Target, a pentatricopeptide repeat-containing protein from Rubus argutus (possibly one domain of it): MKDLDCKANTVTYNVLMQMFAESKSTDMVLKLKKEMDENEVEPNGNTYKVLISMYCAMGHWNNAYKFCREMIEEKCLKPSMPVYEMVLKQLRKAGQLRKHEELVETMVDRGFATRPLAV

Starting binder, a nanobody of 125 residues: DVQLVESGGGLVQPGGSLRLSCAASGRTISNDLMGWFRQAPGKEREFVVAILGNFIFDDAVSLEGRFTISRDNAKNTVYLQINSLRPEDTAVYYCASVSYTPNGGDSDPDFISYWGQGTLVTVSS

In silico complex, binder last:
């Protein structure tokens, strides 16, 4: 944001981040997230949906996992079921079985999800 | 039915100026994020500038402040003023909008975006 004293809110950042994510401008998405944090604008579930969806589409499992954990642990936000399943899928595709189980365990412990039945 | 129609492209000389228009129909864009992108031949689409309310978002370092967005809500139109045109500004210029619609009872809110067909700007000596 180049202009001055105006203060953007969470919706402003989310729609900007979505636009840049759709245009594959990952650097701009991250710049906006950093600006959001520096201006103390509180991220919400849609903020993390944009970030996580972008990294999942790129196959970047580590960044998707990192933002999912930040969402849960630092911001105390519940990931939607589609977002949660998207991250789990990326972790499975990457062979990250320990991180997959850690995320399931965290979600179950927080009451956000139920553990899948054992085979 | 939402449409964004760009106009005002054409052939211009280096150092000249051009004003592009993006007329919206089917929705009022005064509360949307409106943006301009461009795609040069053989290159990926590139962000130019965007506006949301009174906020303007650009890459002034890369574009050297030569690109200015404005909005006329009475005409449901956004504009792109391009100054000091250079051959590397040759591209198809696209208008885009993003709106945010919470789904209420659904688990995920929706972002709704629209893109125009583009208008060609050619800068030649």
């Amino acid at each position: 944001m180049k202009d001055l004293d105006c203060k953007a809110n969470t919706v402003t950042y989310n729609v900007l981040m979505q636009m840049f994510a759709e245009s594959k401008s990952t650097d701009m998405v991250l710049k906006l997230k950093k600006e959001m944090d520096e201006n103390e604008v509180e991220p919400n579930g849609n903020t993390y949906k944009v970030l996580i969806s972008m990294y999942c589409a790129m196959g970047h499992w580590n960044n998707a996992y990192k933002f999912c954990r930040e969402m849960i642990e630092e911001k105390c936000l519940k990931p939607s079921m589609p977002v949660y399943e998207m991250v789990l899928k990326q972790l499975r595709k990457a062979g990250q079985l320990r991180k997959h189980e850690e995320l399931v365990e965290t979600m179950v412990d927080r009451g956000f999800a139920t553990r899948p039945l054992a085979v | 039915d939402v449409q964004l129609v760009e106009s005002g492209g054409g052939l211009v000389q280096p150092g000249g100026s051009l004003r592009l228009s993006c007329a919206a129909s089917g929705r009022t864009i005064s509360n949307d994020l409106m943006g301009w992108f461009r795609q040069a031949p053989g290159k990926e689409r590139e962000f130019v500038v965007a506006i949301l309310g009174n906020f303007i978002f650009d890459d002034a370092v890369s574009l050297e402040g030569r690109f200015t967005i404005s909005r006329d809500n009475a005409k449901n139109t956004v504009y792109l003023q391009i100054n000091s045109l250079r051959p590397e500004d040759t591209a198809v210029y696209y208008c885009a909008s993003v709106s945010y619609t919470p789904n209420g009872g659904d688990s995920d809110p929706d972002f709704i975006s629209y893109w125009g067909q583009g208008t060609l700007v050619t800068v030649s000596s």

All structures and binding effects described here were computed, not measured. Residues are numbered straight along each chain, not by an antibody scheme.

The site on the target was mostly helical. Its center was greasy, with V11, V15, L16, M19 and F20, and its edges were polar or charged, with N14, Q18, E22, N46 and K49. In the starting pose, the binder's L33 (CDR1) sat on target V15, L16 and M19, while F57 (CDR2) covered L16. In CDR3, V98 lay against V15 and M19, Y100 reached V11 and N46, and F111 spanned N14, V15, Q18, N46 and V50. Framework residues F37 and F47 added contacts with M19, S23 and F20. Each mutant below was built on the current lead, which at first was the starting binder.

### Mutant 1: L33I, I56R, D108P

This mutant combined L33I in CDR1, I56R in CDR2 and D108P in CDR3. It was less likely to bind, by the model, so the lead did not change. L33 had packed against target V15, L16 and M19, I56 had grazed K2, and D108 had sat lightly by K49, S80 and P82. The mutant's own pose was too uncertain to read. One plausible factor is that proline removed a negative charge near the positive K49, but the three mutations were not separated.

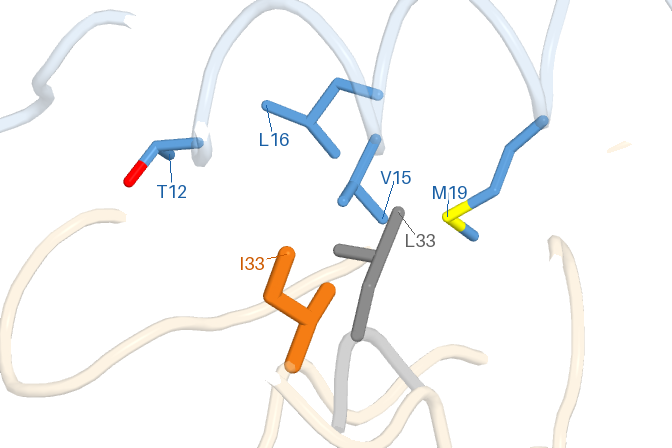
The L33I mutation in close-up, with the old side chain gray, the new one orange, and target T12, V15, L16 and M19 blue. These views use one predicted model apiece and draw its polar contacts as dashes; the text follows the consensus of the predictions, so the two can differ.

### Mutant 2: L52A, D58E

Both mutations, L52A and D58E, fell in CDR2. The pair was predicted to be deleterious, and the lead stayed put. L52 had rested on target T12, and D58 had only brushed K2. No reliable new contacts could be read. Alanine is much smaller than leucine, so lost nonpolar surface may have contributed.

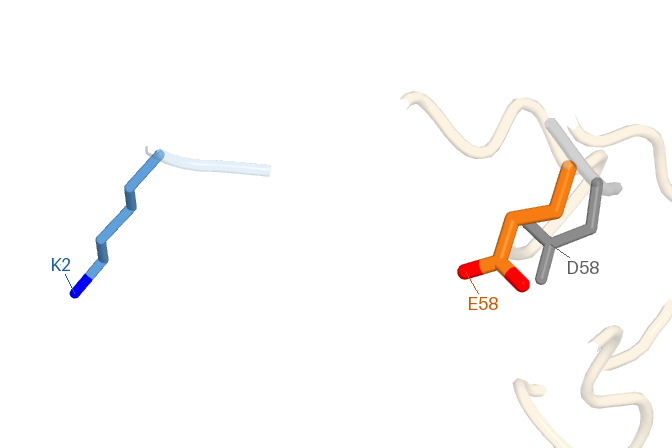
The D58E mutation in close-up, with target K2.

### Mutant 3: F55P, F57P, D58N, Y100W

Here F55P, F57P and D58N changed CDR2, while Y100W changed CDR3. The modelled interaction got weaker, and the mutant was dropped. Before, F55 had packed on target K7, F57 on L16, and Y100 on V11 and N46, with a hydrogen bond to N46. The model settled on no dependable replacement pose. Losing two aromatic side chains from CDR2 probably hurt, though the blame cannot be divided among four mutations.

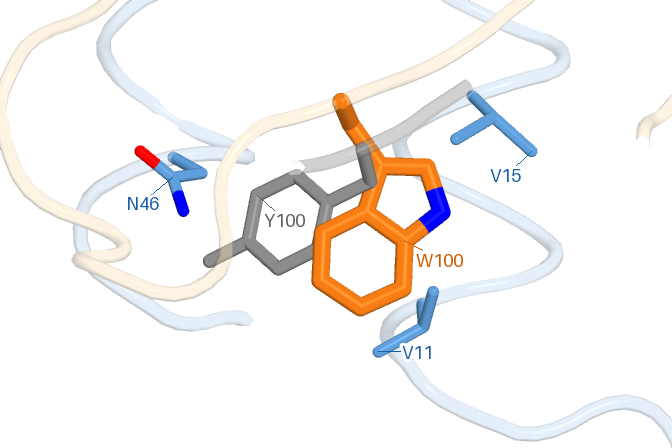
The Y100W mutation laid onto the earlier pose, with target V11, V15 and N46.

### Mutant 4: S107R

S107R was tested alone in CDR3, and it was predicted to be deleterious. The current lead therefore remained the starting binder. S107 had barely met target S80, so little contact was at stake, and the arginine's position was not resolved. A likely reason is that a long, charged side chain suited this spot less well than a small one.

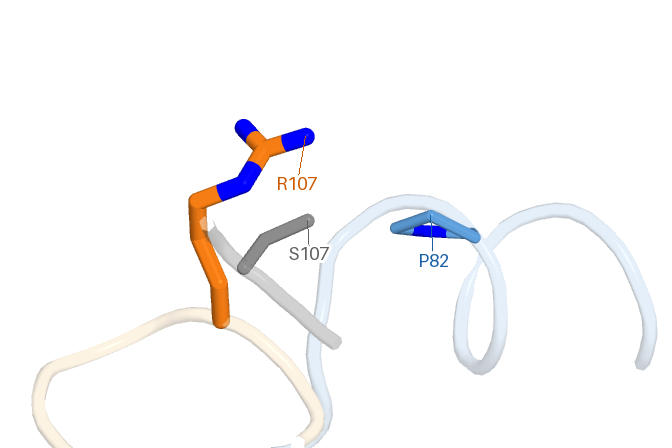
The S107R mutation in close-up, with target P82.

### Mutant 5: D58H, Y100V, S107T, D108E

This mutant joined D58H in CDR2 to Y100V, S107T and D108E in CDR3. It was more likely to bind, by the model, and became the current lead. E108 formed a salt bridge with target K49 and a hydrogen bond to S80, where D108 had made only slight contact. Elsewhere contact thinned: V100 merely touched V11 and V15, without the tyrosine's bond to N46, and T107 had no steady partner. H58 stayed near M1 and K2. The opposite charges of E108 and K49 offer a reasonable explanation, but the gain belongs to the set of four.

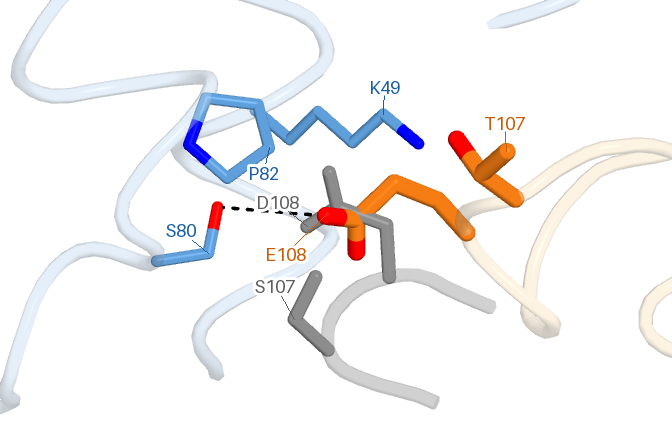
The D108E and S107T mutations in close-up, with target K49, S80 and P82.

### Mutant 6: L33V, P109G

L33V in CDR1 was paired with P109G in CDR3. Together they were predicted to be beneficial, and the mutant took over as the current lead. V33 kept the leucine's contacts with target V15, L16 and M19. P109 had lost its steady contacts in the previous lead, whereas the backbone of G109 hydrogen-bonded to N46 and K49, and E108 now packed on G45. Glycine's lack of a bulky side chain may have let the backbone come close, although neither mutation was tested alone.

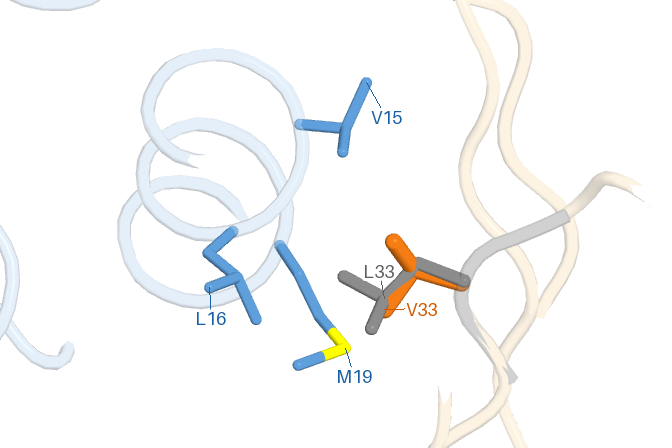
The L33V mutation in close-up, with target V15, L16 and M19.

### Mutant 7: N54F, F55L, V98M, G109T

N54F and F55L altered CDR2, and V98M and G109T altered CDR3. By the model, this mutant was less likely to bind than the lead, which was kept. V98 had packed on target V15, Q18 and M19, F55 on C6, and G109 had bonded through its backbone to N46 and K49. N54 had no steady contact to lose. The new arrangement was uncertain. Methionine is larger than valine and may have fitted poorly at position 98, but that is only one candidate among four.

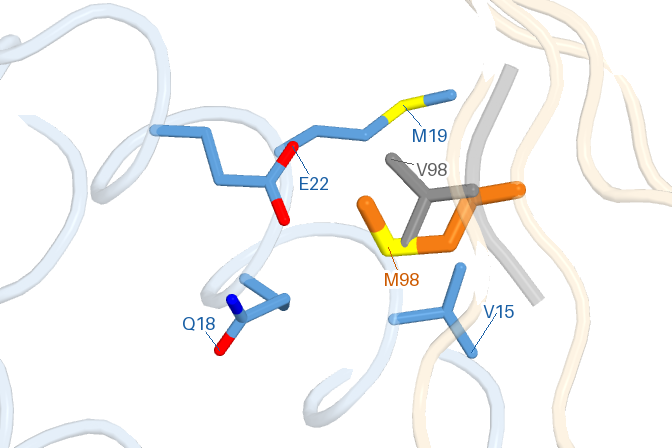
The V98M mutation in close-up, with target V15, Q18, M19 and E22.

### Mutant 8: F55G, F57T, E108L, G109T

F55G and F57T were made in CDR2, with E108L and G109T in CDR3. The modelled interaction became much weaker, and the lead was retained. It had F55 on target C6, F57 on L16, E108 against G45 and S80, and the backbone bonds of G109 to N46 and K49. None of these could be traced in the mutant. Leucine cannot supply glutamate's charge or polarity, which may be part of the cause.

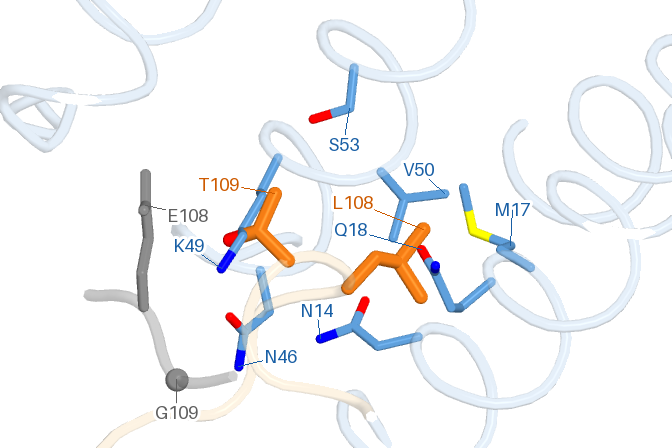
The E108L and G109T mutations laid onto the earlier pose, with target N14, M17, Q18, N46, K49, V50 and S53.

### Mutant 9: V98I

V98I was a single mutation in CDR3, and it was predicted to be strongly deleterious. The lead held its place. Because nothing else changed, the effect can be assigned to this position. V98 had packed on target V15, Q18 and M19; the isoleucine had no trustworthy pose. Both residues are nonpolar, so the likeliest difference is size, with little room for a larger side chain.

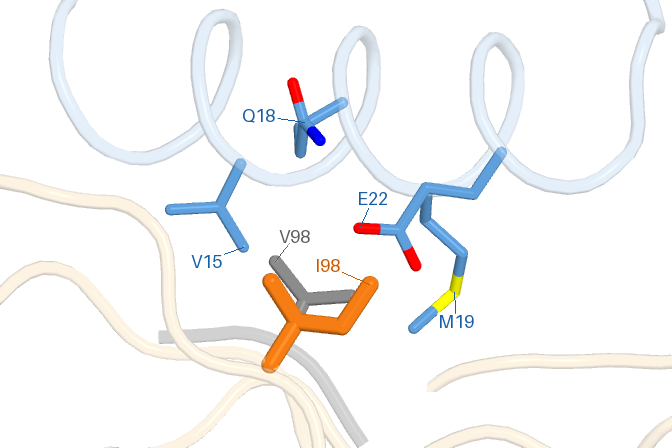
The V98I mutation in close-up, with target V15, Q18, M19 and E22.

### Mutant 10: S99R, D110P

S99R and D110P both changed CDR3. Binding was far less likely, by the model, and the pair was not carried forward. In the lead, D110 had formed a salt bridge with target K49, and S99 had lightly touched V15. Proline has no charge to offer K49, a plausible source of the loss, but the arginine at 99 could equally have contributed.

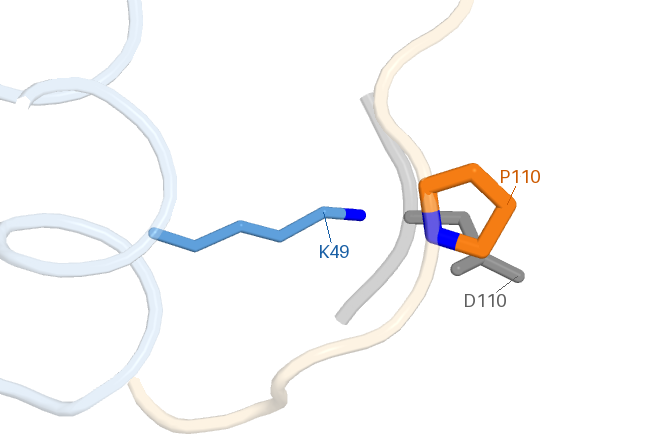
The D110P mutation in close-up, with target K49.

### Mutant 11: N54S, V98P, T107I

This mutant carried N54S in CDR2 with V98P and T107I in CDR3. It was predicted to be strongly deleterious, leaving the lead as it was. V98 had held target V15, Q18 and M19, and T107 had shared a backbone-to-backbone hydrogen bond with N46. N54 had made no lasting contact. The mutant's contacts were unresolved. Since position 98 had not accepted even isoleucine, V98P is a reasonable suspect, though not an isolated one.

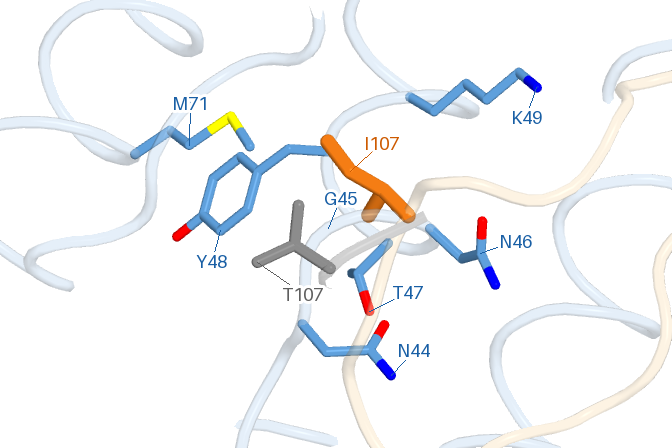
The T107I mutation laid onto the earlier pose, with target N44, G45, N46, T47, Y48, K49 and M71.

### Mutant 12: T101V

T101V was a lone mutation in CDR3. It was predicted to be strongly beneficial and gave a new current lead. Yet neither T101 nor V101 had a steady contact with the target, and neighboring V100 even lost its packing on target V15. The contacts do not explain this result.

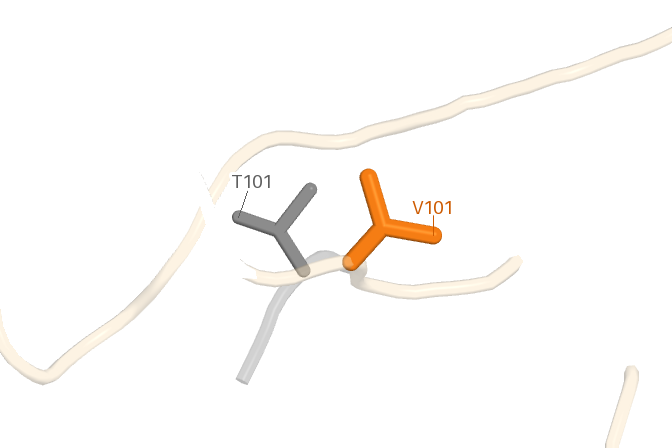
The T101V mutation in close-up, with no target residue near enough to be drawn.

### Mutant 13: G53P, D59S, S99N

G53P and D59S changed CDR2, and S99N changed CDR3. The modelled interaction got stronger, so this mutant became the current lead. The mutated residues themselves did little: 53 and 59 had no steady contact before or after, and 99 still just touched target V15. Around them, F57 gained F20 and M28, and L52 moved from T12 to L16. In exchange, V33 lost L16 and F111 lost V15. The added nonpolar contact around F57 may have helped, but no single mutation can be credited.

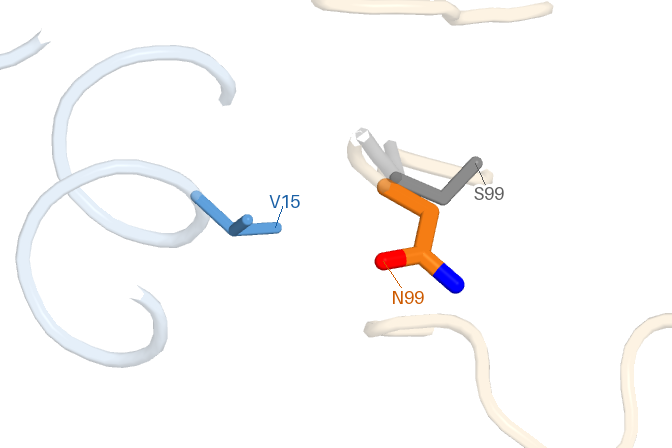
The S99N mutation in close-up, with target V15.

### Mutant 14: F55L, G109S, F111L

F55L in CDR2 was combined with G109S and F111L in CDR3. This was predicted to be strongly deleterious, and the lead survived. This time the pose could be read. L111 kept target N14 and Q18 but lost N46 and V50. S109 preserved the backbone bond to N46, and L55 shifted from D3 and A8 to light contact with L4 and D5. E108 lost its hydrogen bonds to G45 and N46, while D110 gained a salt bridge with K49. That bridge apparently did not make up for the other losses.

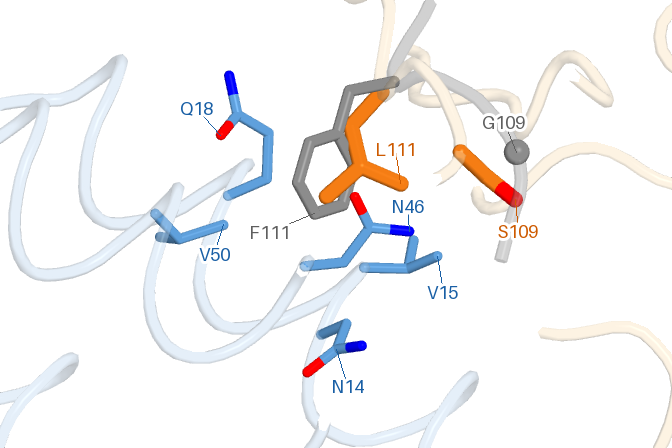
The F111L and G109S mutations in close-up, with target N14, V15, Q18, N46 and V50.

### Mutant 15: L52K, V98A, N99R, E108T

L52K changed CDR2, and V98A, N99R and E108T changed CDR3. The mutant was much less likely to bind, by the model, and was set aside. L52 had packed on target L16, V98 on V15, Q18 and M19, and N99 had brushed V15. E108 had packed on N44 and G45, and its side chain had bonded to the backbone of G45 and N46. No settled pose replaced these contacts. Placing a charged lysine against greasy L16 was probably unfavorable, among other possible causes.

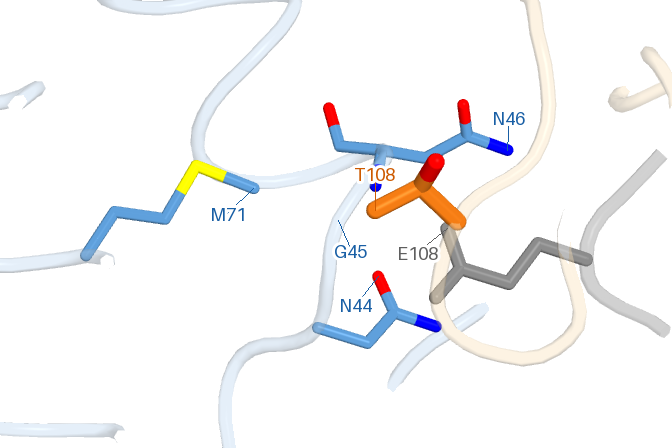
The E108T mutation laid onto the earlier pose, with target N44, G45, N46 and M71.

### Mutant 16: F57I, V100Y, G109E, F111Y

F57I was made in CDR2 alongside V100Y, G109E and F111Y in CDR3. The modelled interaction weakened sharply, and the lead was unchanged. F57 had covered target M1, L4, L16, F20, M28 and L32, while F111 had packed on N14, Q18, N46 and V50. V100 had touched V11, V15 and N46, and the backbone of G109 had bonded to N46. Isoleucine is smaller than phenylalanine and not aromatic, so it may have covered that broad patch less fully. The four effects remain entangled.

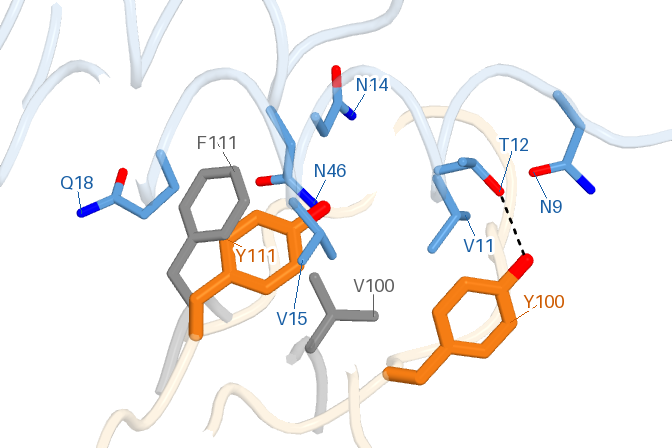
The F111Y and V100Y mutations in close-up, with target N9, V11, T12, N14, V15, Q18 and N46.

### Mutant 17: G35N, E108W, G109A, S113D

G35N in CDR1 joined E108W, G109A and S113D in CDR3. The set was predicted to be strongly deleterious, and the lead stood. S113 had hydrogen-bonded to target E22, E108 had held N44, G45 and N46, G109 had bonded to N46, and G35 had grazed M19. The replacements had no clear placement. Aspartate would bring a second negative charge toward E22, a likely but unisolated problem.

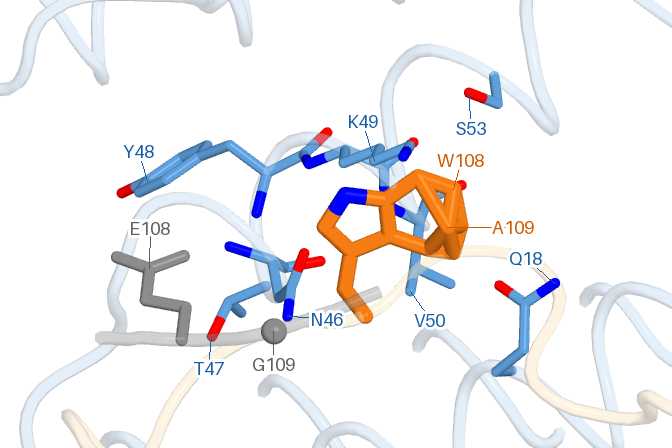
The E108W and G109A mutations laid onto the earlier pose, with target Q18, N46, T47, Y48, K49, V50 and S53.

### Mutant 18: G35I, A50V, N99Q

G35I in CDR1, A50V in CDR2 and N99Q in CDR3 made up this mutant. It was far less likely to bind, by the model, and did not replace the lead. G35 and A50 had both lightly touched target M19, and N99 had touched V15. Again, the new pose was unclear. Larger side chains at 35 and 50 may have crowded M19, though N99Q could also have played a part.

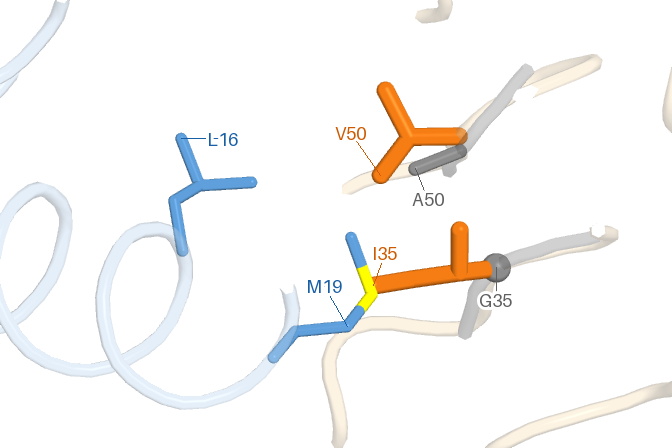
The G35I and A50V mutations laid onto the earlier pose, with target L16 and M19.

### The final lead

The overall best was mutant 13, predicted to bind far more strongly than the starting binder. It carried L33V, G53P, D58H, D59S, S99N, Y100V, T101V, S107T, D108E and P109G.

Final binder: DVQLVESGGGLVQPGGSLRLSCAASGRTISNDVMGWFRQAPGKEREFVVAILPNFIFHSAVSLEGRFTISRDNAKNTVYLQINSLRPEDTAVYYCASVNVVPNGGDTEGDFISYWGQGTLVTVSS

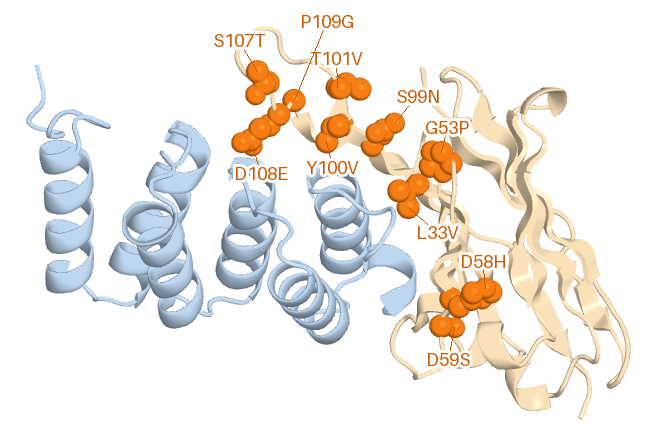
The whole final complex, with the target pale blue, the binder pale orange, and side chains that differ from the start shown as orange spheres.

### What this target wants from a binder

The predictions favor a nonpolar core facing the target's V15, L16, M19 and F20. Valine at binder position 98 has the clearest support, because isoleucine alone was strongly deleterious; methionine, proline and alanine also failed, but in combinations. Valine served well at 33. Phenylalanine at 57 and 111 appears valuable for broad coverage, and every mutant that replaced either one lost ground, always alongside other mutations.

At the polar edge, the predictions favor glutamate at 108, near target G45, N46 and K49, and glycine at 109, whose backbone bonds to N46. Every replacement tried for either in a later lead failed, though never alone. Serine at 113 suits target E22, and an added negative charge there looks unwise. Small residues seem preferable at 35 and 50, and arginine is best avoided at 107, where it failed alone; at 99 it failed only in combinations.

Finally, valine at 101 was strongly favored on its own without touching the target. Contacts are a useful guide to this interface, but they do not account for everything the model predicts.